# Varying a nanobody against a RimI-like acetylase

The starting design is a 122-residue nanobody modelled against a helix and the adjoining loop of its target, a ribosomal protein S18 acetylase RimI-like enzyme from Deinococcus. Every structure and binding effect described here is a computed prediction, not a measurement.

Target sequence: MTDAALPPHCTLRSATSSDAALLARFRALMFQDMGAPLEDGTEAFWAAHFSGAVAEGGYRAVIAEVSGEAVACAGLMVFPTIPTPGDPSGRRAHIQGVYTVPEQRGRGLASAVTRAALRLAQAEGIGSANLNASVMGAGVYERMGFTPAKAPEYRLNLREATL

Starting nanobody: EVQLQASGGGFVQPGGSLRLSCAASGSISSLKVVGWFRQAPGKEREFVSAILTRGSDSSYYADSVKGRFTISRDNSKNTVYLQMNSLRAEDTATYYCAPLGVFFRRSGYAYWGQGTQVTVSS

Predicted starting complex, target first:
Amino acid sequence: MTDAALPPHCTLRSATSSDAALLARFRALMFQDMGAPLEDGTEAFWAAHFSGAVAEGGYRAVIAEVSGEAVACAGLMVFPTIPTPGDPSGRRAHIQGVYTVPEQRGRGLASAVTRAALRLAQAEGIGSANLNASVMGAGVYERMGFTPAKAPEYRLNLREATL
Amino acid sequence: EVQLQASGGGFVQPGGSLRLSCAASGSISSLKVVGWFRQAPGKEREFVSAILTRGSDSSYYADSVKGRFTISRDNSKNTVYLQMNSLRAEDTATYYCAPLGVFFRRSGYAYWGQGTQVTVSS
């Protein structure tokens, strides 16, 4: 199913640096939904980050509004890569921060904001995109054409590692 | 590097008010966000309030001070303020101002300056 059929009174827009507080609020709410307590000051810390990152182009976001009120978002980060003949762009998009307020869930908004973010990357000539999907969210992304990675990602905490 | 200096502390009775100032040696908009923090003897430094210093002036407060404290800024004077009302004994602490990222460093440390003492007692 395409996202051409948005819910009634829903519009999509690109975030500007004026949306930094909104993006930080949605990120804080996302963590609260996951049961991850936030230290005081964290939302302010994120708002400051988004203000710079959006203004400078290091973070982009799509915001969904229903009747003029922001209800969902998806973030887009772009990373340099070594170009290949199969993907000469030398860039990869990473989708993150997909969030929909509880009262607007089940209406396809997560898919809509994610697809809009992917279209921004595609319009810039970026050849590939990735994300980390929760178990609950994987079906949404598979219907968009994402496939699971063939090999697991390994992570190392360099702040604590002995090398 | 922009330096921040807190001032305006003092002795006050419970229920009283004080206004703290955080003066910067340069543009506070370059810092993006300035925070107020406090540390009572024998306790860890804790977040009190923060304000964005670039773009909107969105403000943030710890739960323990919401409704009693108000943060504000004047970019033309490169100063951030903390208006503290309805003060309580538990607000007694040394108050510091710093860029917010300084507070969240886990393994590093930052120059915090001397701070300004607020003492609330009858």
């Amino acid at each position: 199913m395409t996202d051409a059929a948005l819910p009634p009174h829903c519009t999509l827009r690109s975030a500007t640096s004026s949306d930094a507080a909104l993006l930080a609020r949605f990120r804080a709410l996302m963590f609260q939904d996951m049961g991850a307590p936030l230290e005081d000051g964290t939302e302010a810390f994120w708002a400051a980050h988004f203000s710079g990152a959006v203004a400078e182009g290091g973070y982009r976001a799509v915001i969904a509004e229903v009747s003029g009120e922001a209800v969902a978002c998806a973030g887009l980060m772009v990373f340099p890569t070594i170009p290949t003949p199969g993907d000469p762009s030398g860039r990869r998009a990473h989708i993150q921060g997909v969030y929909t307020v509880p009262e607007q869930r089940g209406r396809g908004l997560a898919s809509a904001v994610t697809r809009a973010a992917l279209r921004l990357a595609q319009a810039e000539g970026i050849g590939s995109a990735n994300l980390n999907a929760s178990v609950m969210g994987a079906g949404v992304y598979e219907r968009m054409g994402f496939t699971p990675a063939k090999a697991p990602e390994y992570r190392l905490n360099l702040r604590e590692a002995t090398l | 590097e922009v330096q921040l200096q807190a001032s305006g502390g003092g002795f006050v009775q419970p229920g009283g008010s004080l206004r703290l100032s955080c003066a910067a040696s340069g543009s506070i908009s370059s810092l993006k966000v300035v925070g107020w923090f406090r540390q009572a003897p024998g306790k860890e430094r804790e977040f009190v309030s923060a304000i964005l210093t670039r773009g909107s002036d969105s403000s943030y407060y710890a739960d323990s001070v919401k409704g009693r404290f108000t943060i504000s800024r004047d970019n033309s004077k490169n100063t951030v303020y903390l208006q503290m009302n309805s003060l309580r004994a538990e607000d007694t602490a040394t108050y510091y101002c710093a860029p917010l990222g300084v507070f969240f460093r886990r393994s590093g440390y930052a120059y915090w300056g001397q701070g300004t003492q607020v003492t609330v007692s009858s």

Numbering runs sequentially along each chain and follows no antibody scheme. From the binder's recognition loops, V33 in CDR1 rests on target A48, and L52 in CDR2 on A47 and A48. In CDR3, L100 meets target A44 and F45, while F104 lies against E39, G41, T42 and F45. The framework also takes part, with binder F47 on target D40 and G41, and binder Y60 on E43, A44 and A47.

Each variant is built on the running best, initially this design, and compared with it.

## 1. V33→W

Binder V33 sits against target A48. How is predicted binding affected by V33→W?

Very negatively, and the starting design stays. The variant finds no reliable pose. Valine fits close to the helix, probably leaving too little room for tryptophan's double ring.

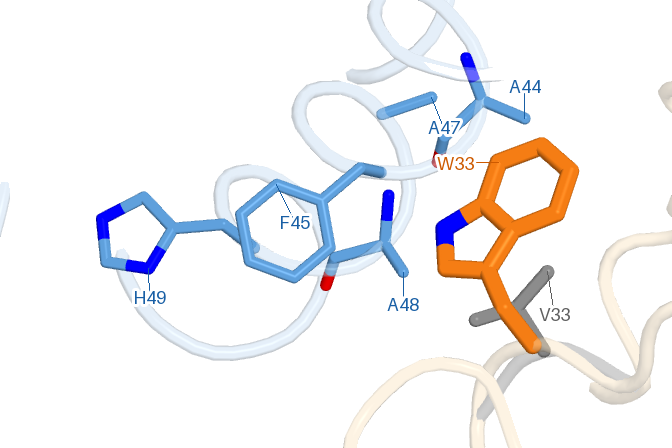
V33→W laid onto the earlier pose, with the old side chain gray, the new one orange, and target residues including A44, A47 and A48 blue. Throughout, dashed lines are the polar contacts of just the one model drawn; the description keeps to bonds found in a majority of the models.

## 2. L100→I

Binder L100 touches target A44 and F45. Would you class L100→I as affinity-enhancing, affinity-reducing or neutral?

Affinity-enhancing, by prediction, and it becomes the running best. I100 keeps the same partners, while binder K32 gains contact with target A48 and S51. Isoleucine branches nearer the backbone than leucine, which may steady CDR3 and adjust how the nanobody sits.

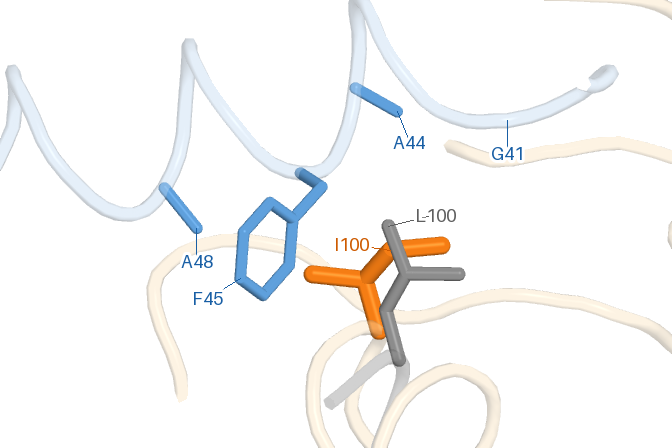
L100→I beside target G41, A44, F45 and A48.

## 3. R105→K

Binder R105, in CDR3, has no lasting contact with the target. Does the R105→K variant hold on as well as before?

No, it is predicted to hold on far less well, with no dependable placement, and R105 stays. The contacts do not explain this. Both residues are positive, so arginine's shape or hydrogen bonding may support the loop itself.

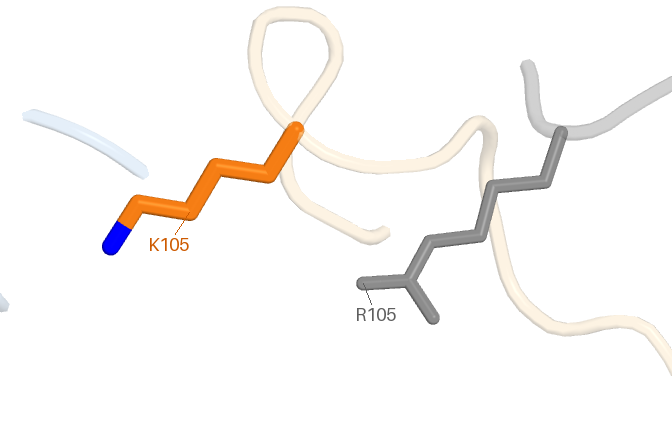
R105→K laid onto the earlier pose, with no target residue near enough to draw.

## 4. K32→W

Binder K32, in CDR1, lies along target A48, S51 and G52. How does K32→W alter recognition of the target?

Predicted recognition worsens sharply, and the replacement is dropped. No convincing complex emerges. A large, rigid ring may fit this stretch of helix less well than a flexible chain with a polar tip.

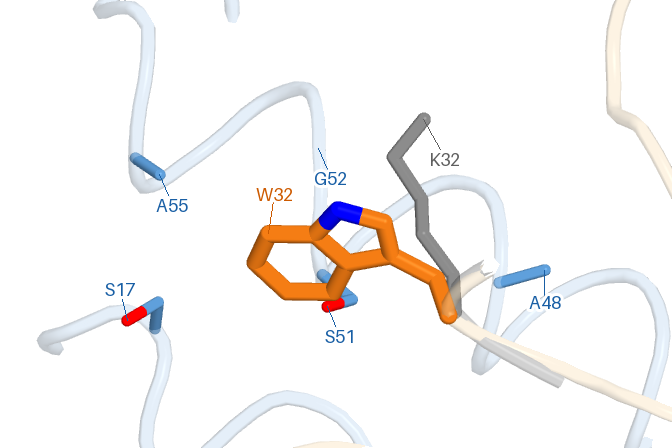
K32→W overlaid on the earlier pose, near target A48, S51 and G52.

## 5. F103→Y

Binder F103, in CDR3, only grazes target E39 and D40. Tighter or looser binding after F103→Y?

Neither, really, in the prediction, so the running best keeps F103. Y103 brushes the same residues, and binder Y60 picks up contact with target A47. Tyrosine preserves the aromatic ring, and its hydroxyl seems to add little.

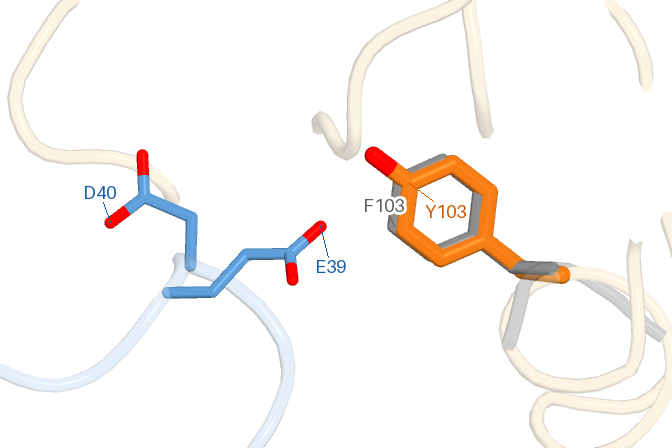
F103→Y beside target E39 and D40.

## 6. F103→N

The same binder phenylalanine, skimming target E39 and D40, now becomes a small polar amide. What does F103→N do to predicted binding?

It harms it greatly, and F103 remains. The pose becomes uncertain. Since tyrosine is tolerated, the ring probably matters, perhaps by shaping CDR3, as its light touch on the target hardly explains such a loss.

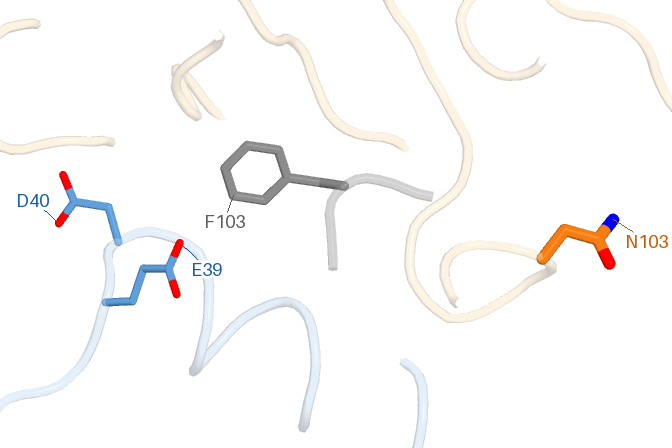
F103→N placed on the earlier pose, near target E39 and D40.

## 7. F104→G

Binder F104 lies against target E39, G41, T42 and F45, where loop meets helix. Does F104→G enhance affinity, reduce it or leave it alone?

It reduces predicted affinity severely and is discarded. No trustworthy pose remains. Glycine removes the whole side chain and loosens the backbone, so it likely costs both packing and loop order.

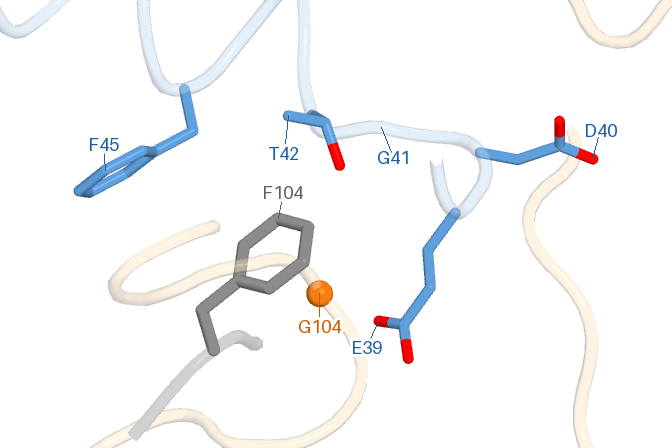
F104→G with target E39, D40, G41, T42 and F45.

## 8. I100→P + F103→Y

Binder I100 rests on target A44 and F45, and binder F103 brushes E39 and D40. With I100→P + F103→Y, does the nanobody keep its grip?

No, its modelled grip is much weaker, and neither replacement is kept. Its placement is unresolved. Because F103→Y alone is about neutral, proline is the likely cause, its ring perhaps forcing CDR3 out of shape.

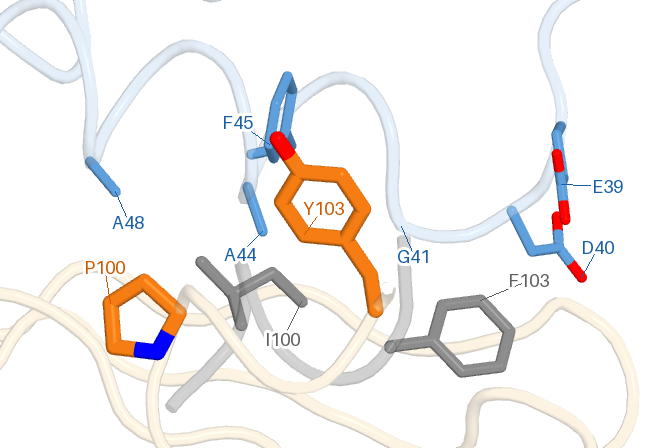
I100→P + F103→Y laid onto the earlier pose, near target E39, D40, A44 and F45.

## 9. K32→W + V33→M

Binder K32 meets target A48, S51 and G52, and its neighbour V33 shares A48. How does recognition change with K32→W + V33→M?

It is predicted to worsen greatly, with no settled pose, and the pair is dropped. K32→W already does comparable harm alone, so this variant says little about methionine at position 33.

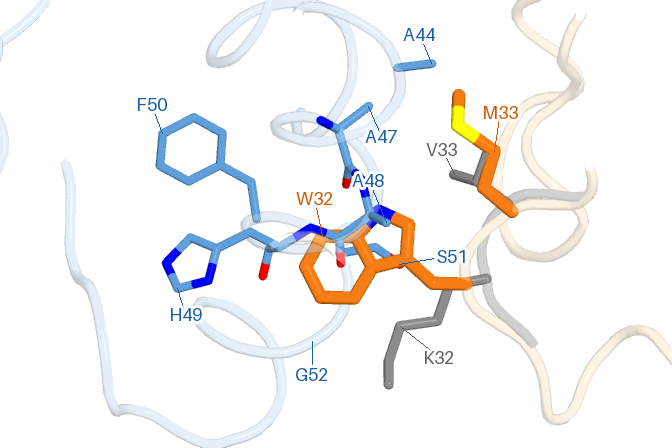
K32→W + V33→M overlaid on the earlier pose, near target A47, A48, S51 and G52.

## 10. K32→L

Binder K32, against target A48, S51 and G52, now gives way to a medium-sized hydrophobic residue. Is binding tighter or looser after K32→L?

Much looser, as computed, and the running best is unchanged. The variant has no reliable placement. Leucine is far smaller than tryptophan, so bulk alone seems an insufficient explanation, and losing lysine's polar end may matter in both cases.

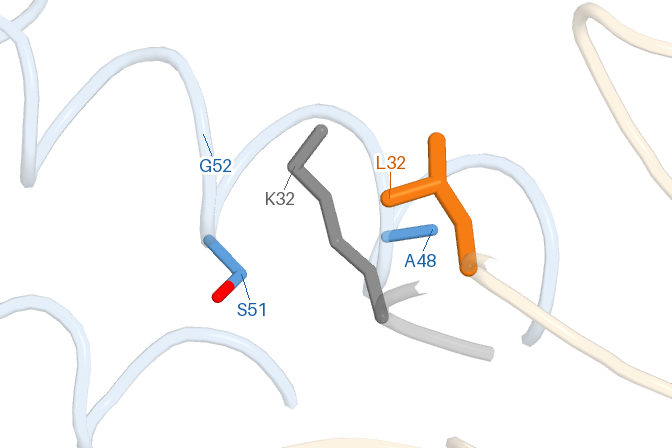
K32→L beside target A48, S51 and G52.

## 11. K32→H + S58→T

Binder K32 contacts target A48, S51 and G52, while binder S58, in CDR2, just reaches target A21 on another helix. How is predicted binding affected by K32→H + S58→T?

Positively, and both replacements join L100→I in the running best. H32 no longer contacts G52 but rests on A48 and S51, forming a hydrogen bond to the serine. T58 sits more firmly against A21, plausibly through its extra methyl group. Either replacement, or both, could account for the gain.

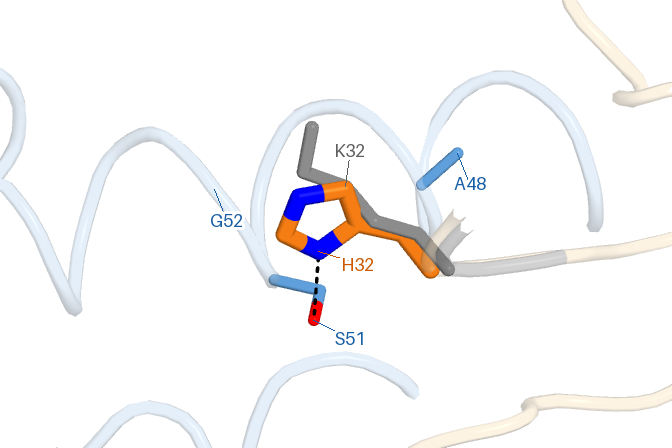
K32→H beside target A48, S51 and G52.

## 12. L52→M

In the running best, binder L52 only skims target A21 and A47. Is L52→M affinity-enhancing, affinity-reducing or neutral?

Strongly affinity-reducing in the prediction, so L52 stays. M52 presses on A21, and binder D63 gains a backbone hydrogen bond to target D40. However, binder H32 loses target A48, V33 loses A47, and F104 loses G41. The longer side chain may nudge the nanobody out of position, trading a local contact for wider losses.

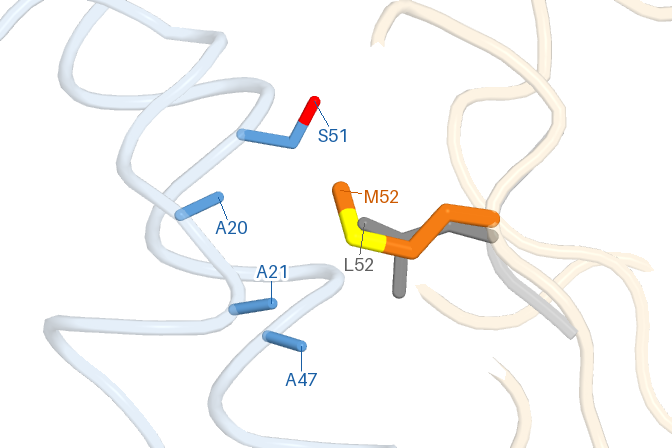
L52→M with target A20, A21, A47 and S51.

## 13. L52→W

Binder L52, lightly touching target A21 and A47, now becomes a broad aromatic residue. Does the L52→W variant still hold onto the target as well?

No, it is expected to hold far less well and is set aside. No credible pose appears. Together with methionine, this suggests that a light contact need not mean there is room for a longer side chain.

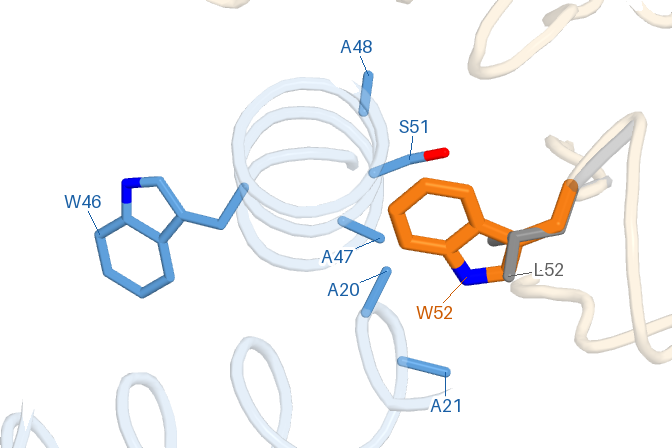
L52→W placed on the earlier pose, near target A21, W46, A47 and A48.

## 14. V102→A

Binder V102, in CDR3, makes no consistent contact with the target. How does V102→A alter the way the binder recognises it?

Predicted recognition improves, and A102 enters the running best. Alanine has no regular target partner either, so the contacts offer no explanation. A smaller side chain might let the loop settle more easily between binder I100 and F104.

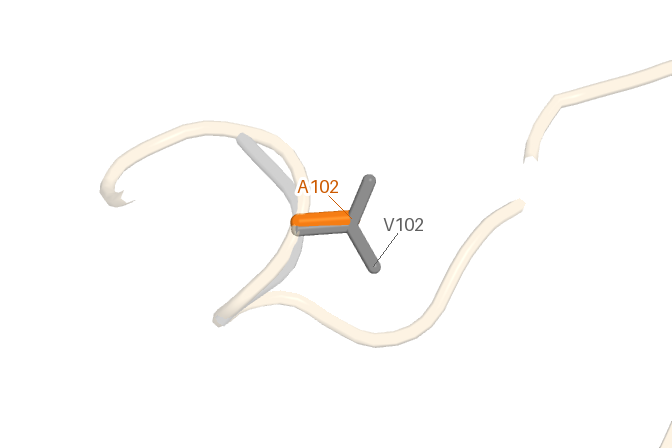
V102→A, with no target residue close enough to show.

## 15. H32→P + L52→I

Binder H32 rests on target A48 and S51 and hydrogen-bonds to S51, while binder L52 now leans on target A21. Tighter or looser after H32→P + L52→I?

Far looser, by prediction, and neither is kept. I52 still meets A21, but P32 merely grazes S51. Binder V33 loses target A47, and F104 loses E39 and G41. New contacts do not compensate: binder F47 reaches target A44, I100 reaches A48, and D63 makes a backbone hydrogen bond to D40. Proline cannot supply histidine's hydrogen bond and may distort CDR1, though isoleucine could share the blame.

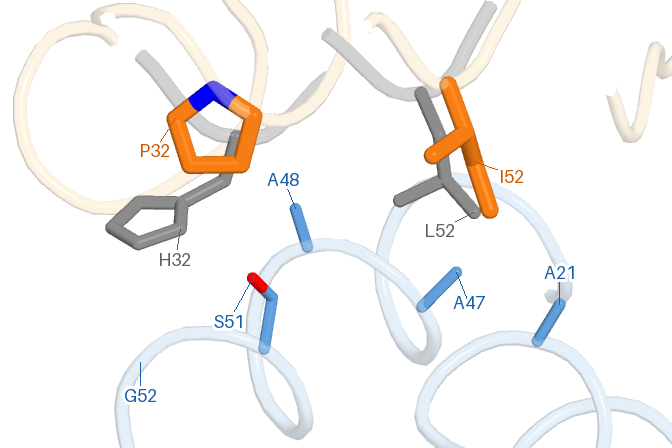
H32→P + L52→I with target A21, A47, A48, S51 and G52.

## 16. G101→R

Binder G101, in CDR3, has glancing contact with target F45. What effect does G101→R have on predicted binding?

A strongly negative one, so glycine stays. R101 still only brushes F45. Binder F47 gains target A44, Y60 gains A47, and D63 forms a backbone hydrogen bond to D40, but H32 loses A48 and F104 loses E39 and T42. Accommodating arginine probably reshapes the loop and shifts the binder.

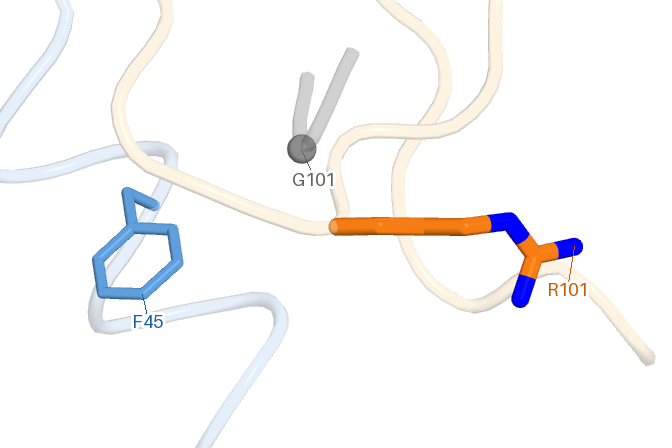
G101→R beside target F45.

## 17. A50→I

Binder A50, in CDR2, sits just within reach of target A44. Would you call A50→I affinity-enhancing, affinity-reducing or neutral?

Affinity-reducing, by a wide computed margin, and A50 remains. The variant cannot be placed with confidence. A larger, branched side chain likely crowds the target helix or neighbouring binder residues.

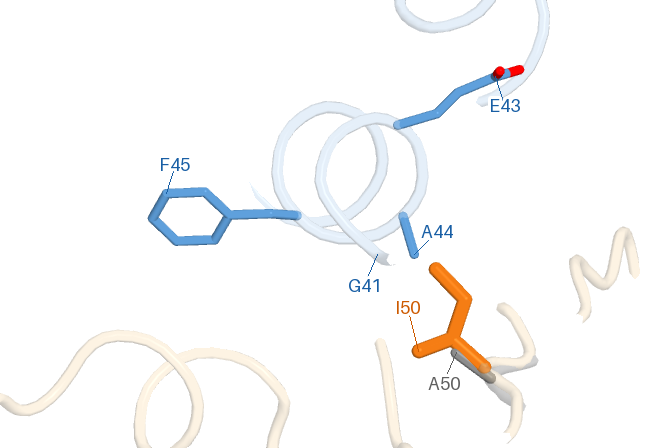
A50→I laid onto the earlier pose, near target G41, E43, A44 and F45.

## The final design and what the target wants

The overall best carries K32→H + S58→T + L100→I + V102→A. It is predicted to bind far better than the starting design, and its interface is modelled with confidence.

Final nanobody: EVQLQASGGGFVQPGGSLRLSCAASGSISSLHVVGWFRQAPGKEREFVSAILTRGSDTSYYADSVKGRFTISRDNSKNTVYLQMNSLRAEDTATYYCAPIGAFFRRSGYAYWGQGTQVTVSS

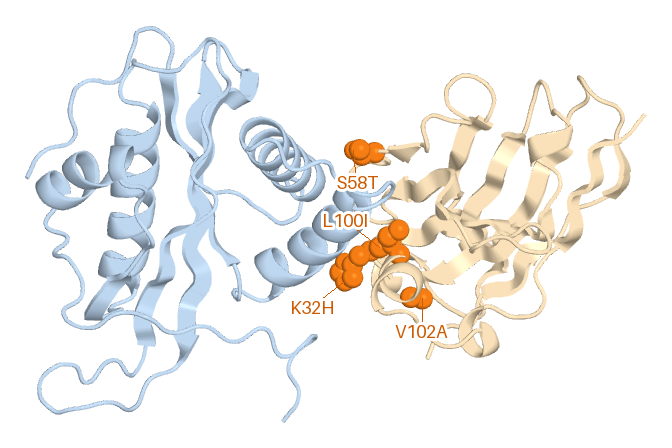
The whole final complex, with the target pale blue, the binder pale orange, and side chains that differ from the start as orange spheres.

The predictions favor compact side chains against the target's alanine-rich helix. Binder V33 covers target A47 and A48, and I100, preferred over leucine, covers A44 and F45. Binder L52 and T58 meet target A21 alongside. Position 32 appears to suit a polar residue, with histidine hydrogen-bonding to target S51, although its benefit is seen only together with T58.

Aromatic rings carry the other end of the interface. Binder F104 spans target E39, G41, T42 and F45, and removing its ring is very costly. Binder F47 covers target D40 and G41, and Y60 covers E43 and A44, though neither framework position is varied. Even where CDR3 makes little or no contact, the predictions favor glycine at 101, alanine at 102, an aromatic ring at 103 and arginine at 105.

They disfavor the larger side chains tried at binder positions 33, 50, 52 and 101, tryptophan or leucine at 32, and probably proline at 32 or 100. They also argue against gaining a new contact at the expense of the packing that CDR1 and F104 already provide.